# Designing a nanobody against a bacterial SCP2 domain-containing protein

Target sequence: MTGDCATHLKNLTGGAAMASRIREMMEAMPGAFLPEKAGSNKALIQLALTGDEGGNWVIDVADGQCQVREELVANPDVTVTMDGNDFVALYNNQMNPVSAFMSGKIKVSGNVGMVMQLLNWFDR

Starting nanobody, numbered sequentially along the chain: QVQLQESGGGLVQPGGSLRLSCAASGTIFGLFIAGWYRQAPGKERELVASILFGVYTDYAESVEGRFTISRDNVKNTLYLQMNSLKPEDTAMYYCRDFLTGSWGQGTQVTVSS

Predicted structure:
Amino acid sequence: MTGDCATHLKNLTGGAAMASRIREMMEAMPGAFLPEKAGSNKALIQLALTGDEGGNWVIDVADGQCQVREELVANPDVTVTMDGNDFVALYNNQMNPVSAFMSGKIKVSGNVGMVMQLLNWFDR
Amino acid sequence: QVQLQESGGGLVQPGGSLRLSCAASGTIFGLFIAGWYRQAPGKERELVASILFGVYTDYAESVEGRFTISRDNVKNTLYLQMNSLKPEDTAMYYCRDFLTGSWGQGTQVTVSS
């Protein structure tokens, strides 16, 4: 690989490219939503992504619908906190979720039982 | 806190199968992150399978492909399906709820010809 190729790869994978990747991942989430599994249940989930790829996202499930917004809400039902790069690695199957949780890379506060219900509401 | 009770152990021939169960009580959502450990005589307790949120799993290399961990959210019960059992799988098997640190009492698995 020539130096020009390596330079282009670094530019393409810079901070802005990773932030765009997270937005794409979050905006795709409603498409994986399974209304029949969620029924009339409601959940307000804060995803707090830290580090250079940081950002605050809300997954709002209500009335058989799922909406995702970039927003920090005052009283979510559950907050999931993790580094943005780790979030991308988990999405890309480059990190085992159990190992990530056990090593403290995924932190959950609030109604942690709701996370189990939430995961059933999405096609994985 | 969470109370855990294992069952399903026993004596089995090599190549056989067993399914272990771990029933959780004292909470609606026990075993949300949990695992199965085993301890052979004279050895340290080792993690063999773990599960997060009822869906994400991880396995020790020695059991991968042969053991399957799962959770029944309605029954609040953790399972370990053990197939293709070998004599080296002989151990006392324990479940653990990682959130609370609670352990079960253990169930003996003996694989012997």

All structures and binding outcomes here are predictions from modeled complexes, not measurements.

## L52G and D58A

In CDR2, Leu52 rests against the target's Pro97, Val98 and Phe101, while Asp58 touches Asn96 and Val98 and hydrogen-bonds to Ser99. The variant is predicted to engage the target far less tightly than its parent, the starting design. No reliable pose emerges, plausibly because both a hydrophobic contact and a polar anchor are removed.

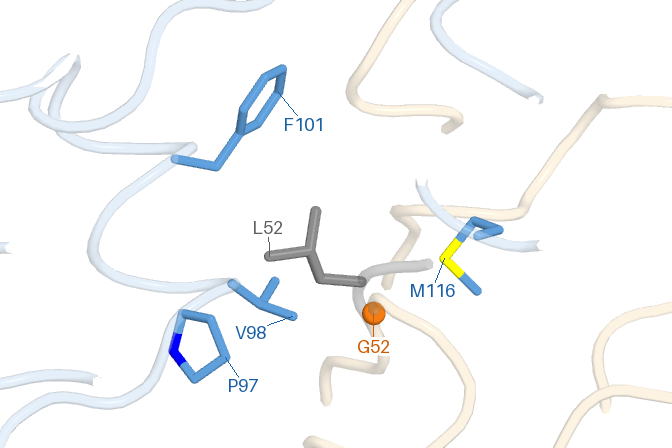
L52G (old side chain gray, new orange) beside the target's Pro97, Val98 and Phe101 (blue). These views use one predicted model apiece and draw its polar contacts as dashes; the discussion ignores those that don't recur across predictions.

## I51H and D58W

Ile51 in CDR2 only grazes the target's Val98, and Asp58 supplies the hydrogen bond to Ser99. Predicted association is strongly disfavored relative to the parent. The placement is uncertain, but tryptophan may be too bulky for the aspartate's site.

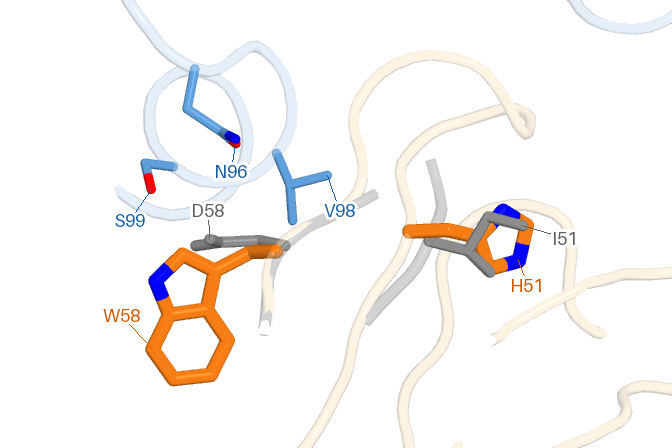
D58W and I51H, laid onto the parent's pose, near target Asn96, Val98 and Ser99.

## I33L and V55D

Ile33 in CDR1 contacts the target's Phe101 and Met102, and Val55 in CDR2 lies against Arg124. The predicted effect on binding is strongly negative. Aspartate could in principle pair with that arginine, but no dependable pose supports this, and leucine's different branching may also be responsible.

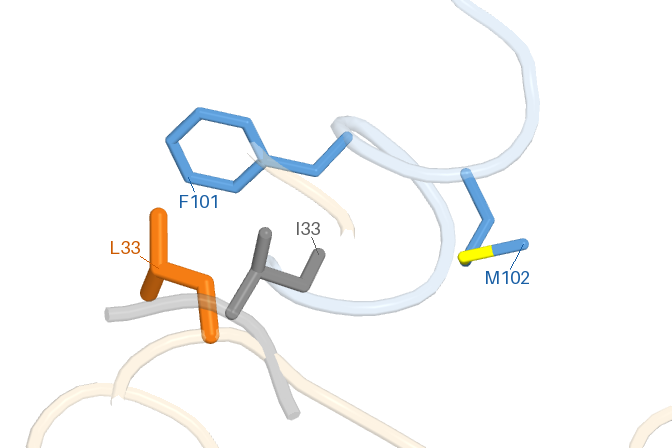
I33L next to target Phe101 and Met102.

## F53A and V55G

Phe53 in CDR2 covers Val115, Met116 and Leu119 on a target helix, and Val55 meets Arg124. Judged against the parent, the pair confers greatly diminished predicted binding. The model finds no settled pose, probably because such small residues leave the greasy helix face uncovered.

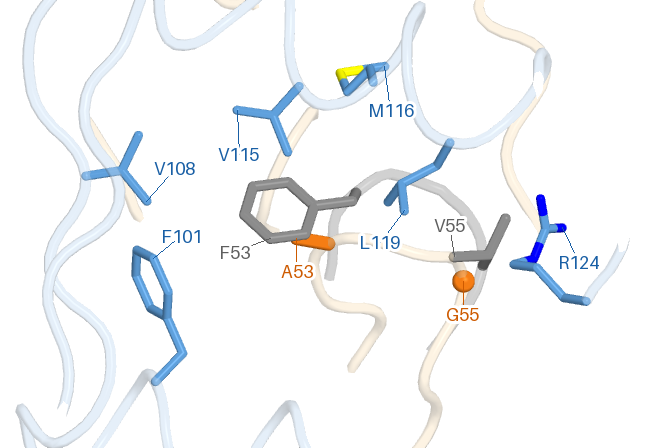
F53A and V55G, laid onto the parent's pose, near target Val115, Met116, Leu119 and Arg124.

## F32L and F53A

Phe32 in CDR1 touches the target's Phe101, Val112 and Met116, sharing the methionine with Phe53. This variant is predicted to bind much worse, with no convincing pose. Both variants containing F53A fare badly, which suggests that ring matters, though neither isolates it.

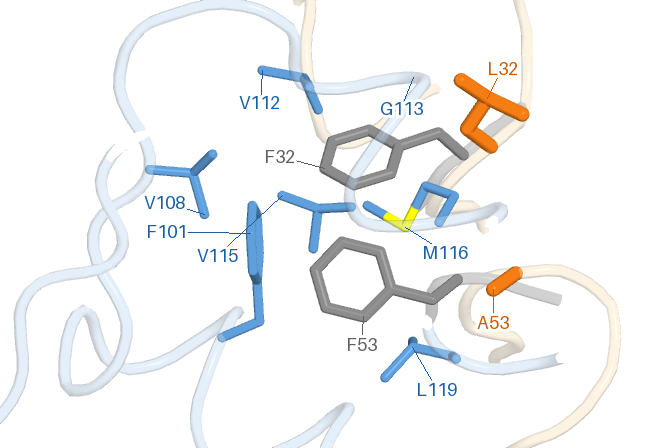
F53A and F32L with target Phe101, Val112, Val115, Met116 and Leu119.

## F32I and L99V

Here Phe32 gives up its ring beside the target's Phe101, Val112 and Met116, and the binder's Leu99 in CDR3, which just brushes Val112, is shortened. The expected hold on the target is tighter, so this becomes the parent.

Ile32 sits against Val112, Gly113 and Met116, while Val99 remains peripheral. The binder's Ile33 trades Met102 for Val112, its framework Asn73 reaches Met116, and Val55 leaves Arg124. A small reseating on the hydrophobic surface may explain the gain, but neither change can take sole credit.

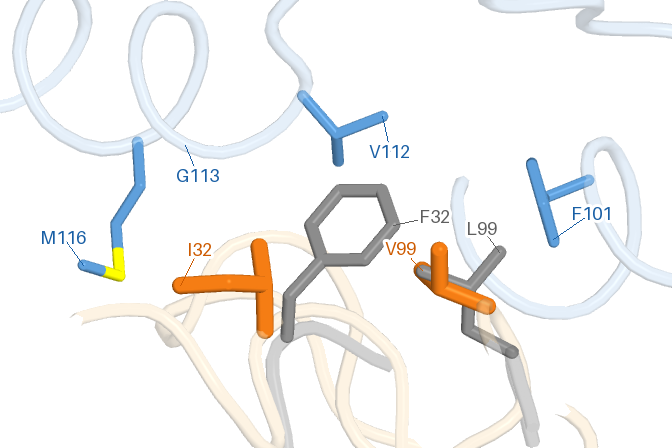
F32I and L99V with target Phe101, Val112, Gly113 and Met116.

## I32F and L52F

Ile32 contacts the target's Val112, Gly113 and Met116, and Leu52 contacts Pro97, Val98 and Phe101. With phenylalanine at both, the binder is predicted to engage far less tightly than the parent. No trustworthy pose results; two added rings may crowd the interface in this background.

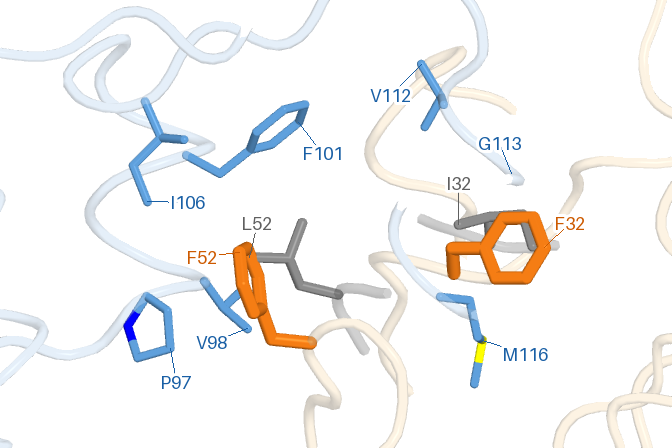
L52F and I32F with target Pro97, Val98, Phe101, Val112 and Met116.

## I33V and L52F

Ile33 currently touches the target's Phe101 and Val112, and Leu52 also leans on Phe101. Modeled association is heavily disfavored relative to the parent. Trimming one side chain while enlarging the other might seem to balance out, but without a credible pose the contacts cannot explain the loss.

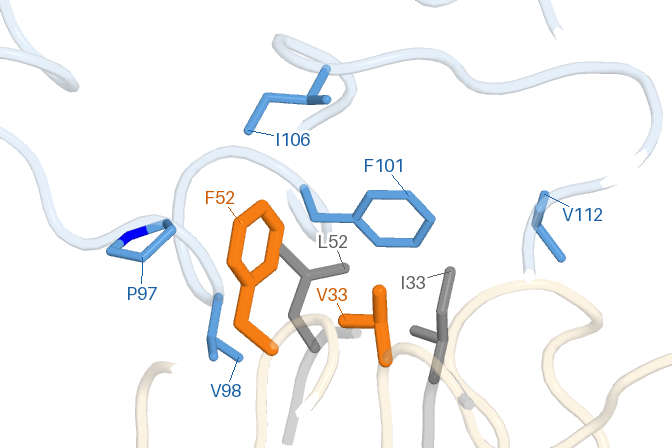
L52F and I33V with target Pro97, Val98, Phe101 and Val112.

## F29S and L52F

Phe29 in CDR1 touches only the target's Gly113, while Leu52 still meets Pro97, Val98 and Phe101. The computed effect on binding is positive, and both changes carry forward.

Ser29 makes no lasting contact. Phe52 keeps Pro97 and Val98 and reaches Ile106 instead of Phe101. The binder's Ser50 picks up Val98, and Val112 passes from Ile33 to Phe53. Asp58 leaves Val98 and switches its hydrogen bond from Ser99 to Asn96. Since L52F fared badly with other partners, removing Phe29 may let the loops settle around the new ring.

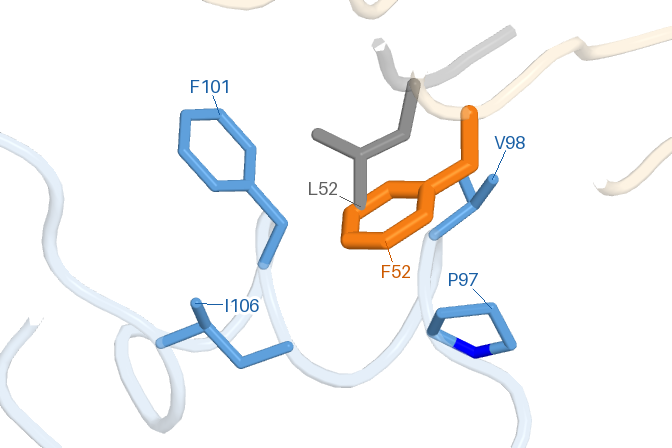
L52F with target Pro97, Val98, Phe101 and Ile106.

## S50T and D58P

Ser50 in CDR2 lies against the target's Val98, and Asp58 hydrogen-bonds to Asn96. Compared with the parent, these changes confer sharply reduced predicted binding and no clear pose. Proline cannot make that side-chain bond and restricts the backbone, while threonine's extra methyl may crowd Val98.

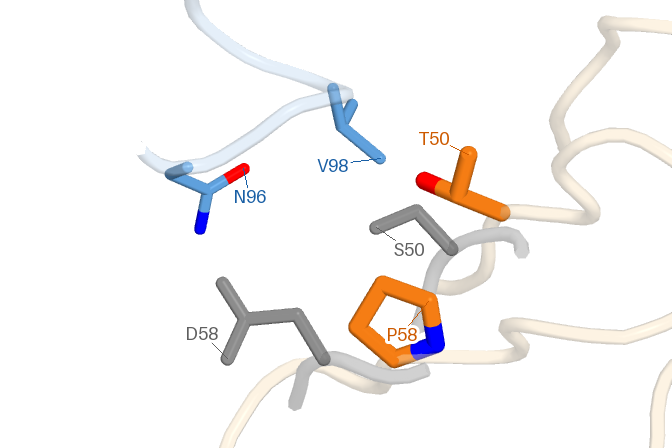
S50T and D58P near target Asn96 and Val98.

## I32M and R96P

Ile32 sits on the target's Val112, Gly113 and Met116, whereas the binder's Arg96 in CDR3 hardly reaches Met102. The variant is expected to bind much worse, and its position is unresolved. Methionine keeps the hydrophobic character, so proline distorting the base of CDR3 is a plausible, unproven cause.

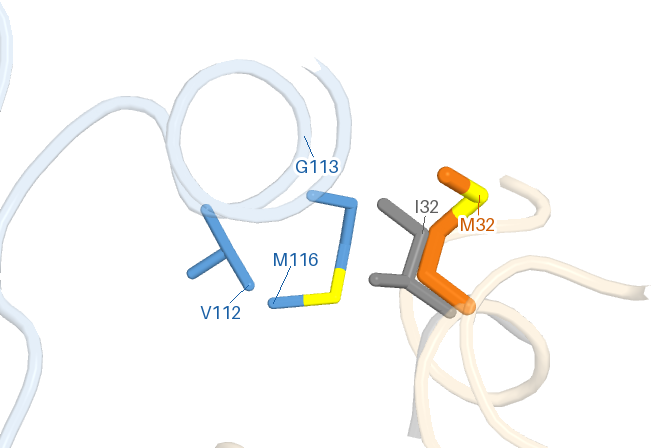
I32M with target Val112, Gly113 and Met116.

## I32K and S50V

Lysine replaces Ile32 on that same target patch, and valine replaces Ser50 beside the target's Val98. The predicted hold is far looser, with no reliable pose. A charge on a nonpolar surface is likely costly, and position 50 may lack room for a branched side chain.

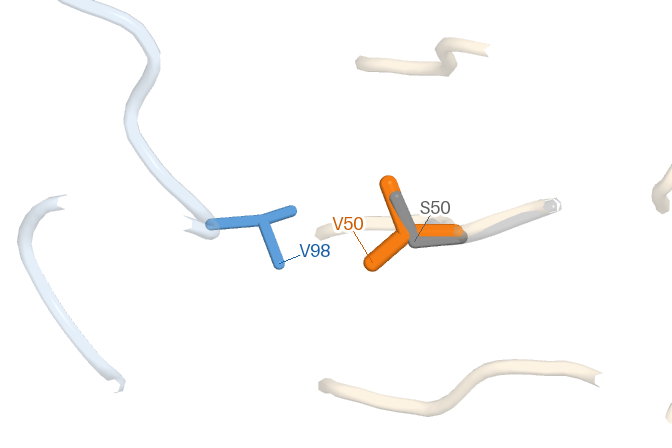
S50V, laid onto the parent's pose, beside target Val98.

## I32F and I33V

Ile32 touches the target's Val112, Gly113 and Met116, and Ile33 now touches just Phe101. The binder bearing both changes is predicted to engage more tightly and becomes the parent.

Phe32 and Val33 keep those same partners, and Phe52 adds Phe101. Each change previously fared badly alongside L52F, when Phe29 was still present. Perhaps the smaller valine makes room for the rings, or Ser29 allows a different fit; these variants cannot separate the two.

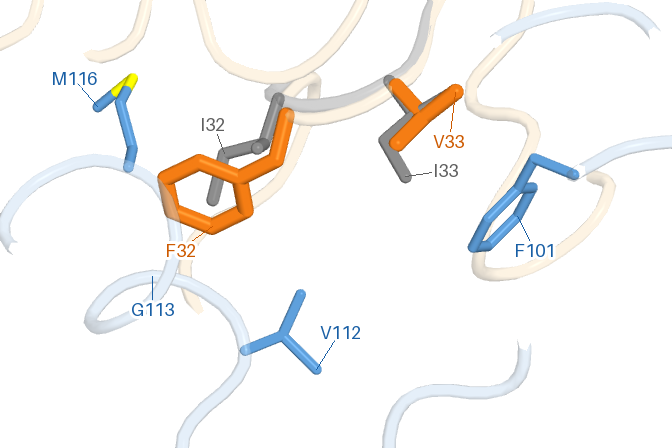
I32F and I33V with target Phe101, Val112, Gly113 and Met116.

## F52W and F53V

Phe52 contacts the target's Pro97, Val98, Phe101 and Ile106, and Phe53 spans Val112, Val115, Met116 and Leu119. Predicted association is strongly disfavored relative to the parent, and no firm pose appears. Tryptophan may overfill one site while valine underfills the other.

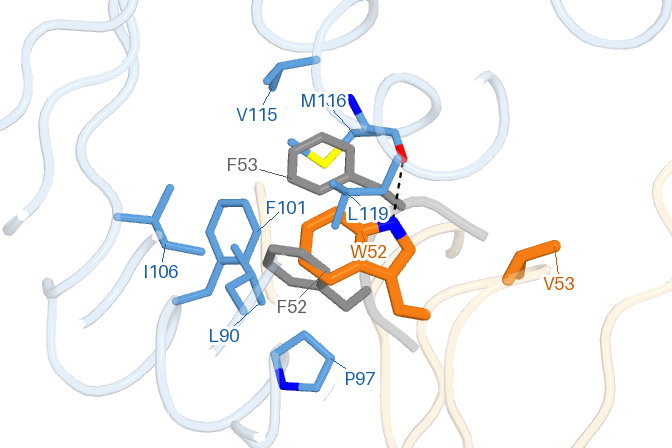
F52W and F53V with target Pro97, Phe101, Ile106, Val115, Met116 and Leu119.

## S50R and F52L

Ser50 touches the target's Val98, and Phe52 extends from Pro97, Val98 and Phe101 to Ile106. The modeled effect on binding is strongly negative.

Arg50 keeps Val98 and adds a hydrogen bond to the target's Ser99, but Leu52 falls short of Ile106. The binder's Phe53 trades Val112 for Phe101, Asp58 regains Val98, and Tyr56 loses its packing and hydrogen bond with Asn96. The new polar contact apparently cannot offset those losses.

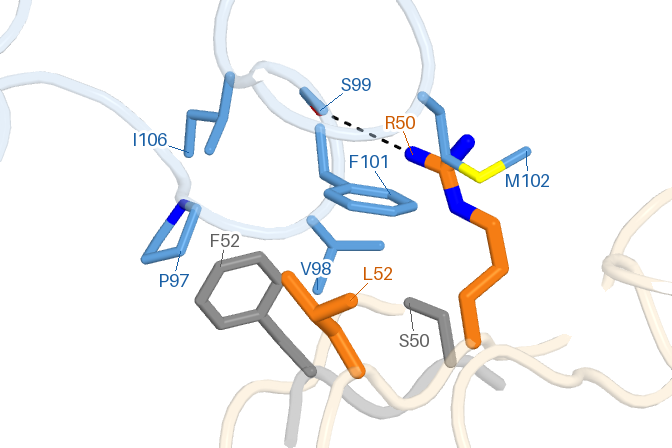
F52L and S50R with target Pro97, Val98, Ser99, Phe101 and Ile106.

## V33P and F98S

Val33 touches the target's Phe101, and the binder's Phe98 in CDR3 covers the target's Val98, Phe101 and Met102. Against the parent, the pair confers greatly diminished predicted binding, with no dependable pose. Serine probably leaves that hydrophobic patch exposed, and proline may disturb CDR1.

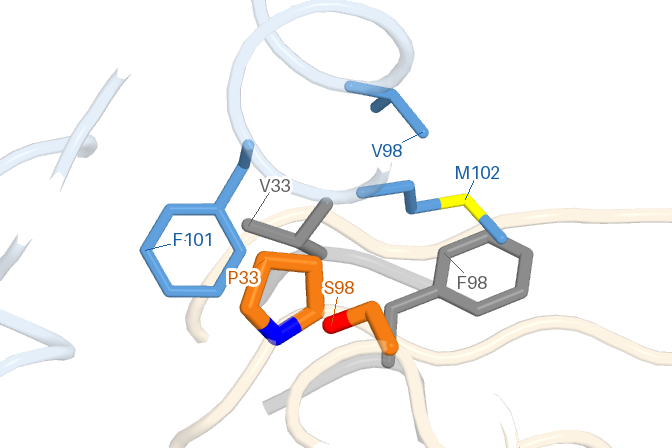
F98S and V33P with target Val98, Phe101 and Met102.

## What the predictions favor

The best design is the I32F and I33V variant, which differs from the start by F29S, I33V, L52F and L99V. It has a confidently modeled interface and is predicted to bind far better than the starting nanobody.

Final sequence: QVQLQESGGGLVQPGGSLRLSCAASGTISGLFVAGWYRQAPGKERELVASIFFGVYTDYAESVEGRFTISRDNVKNTLYLQMNSLKPEDTAMYYCRDFVTGSWGQGTQVTVSS

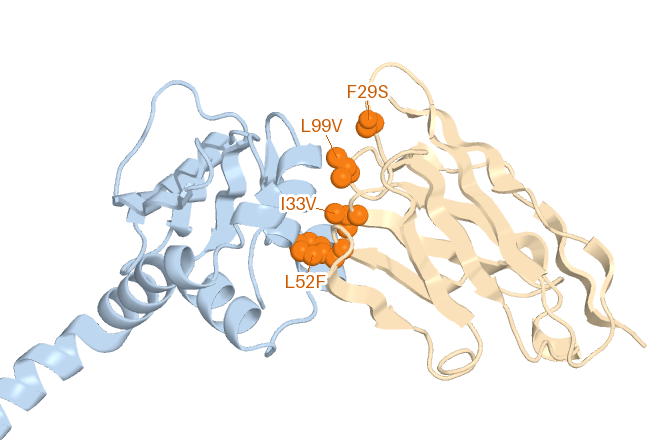
The final complex, with the target pale blue, the binder pale orange and side chains that differ from the start as orange spheres.

The predictions favor hydrophobic coverage of two helical patches. On the target's Pro97, Val98, Phe101 and Met102, the binder places Phe52 and Phe98, with Phe52 also reaching Ile106 and the compact Val33 and Val99 against Phe101. On the stretch from Val112 to Leu119, it uses Phe53 and phenylalanine or isoleucine at position 32, supported by Val55 and framework Arg71 and Asn73. At the polar edge, Tyr56 and Asp58 hydrogen-bond to the target's Asn96, and a small Ser50 sits beside Val98.

Disfavored variants include those that shrink binder positions 53 or 98, replace Asp58, enlarge Ser50, put charge at 32 or 55, or introduce proline. Every change came in a pair, so these warnings are tentative. Favor side chains that fit together: Phe52 is predicted to pay off here only in designs that also carry Ser29.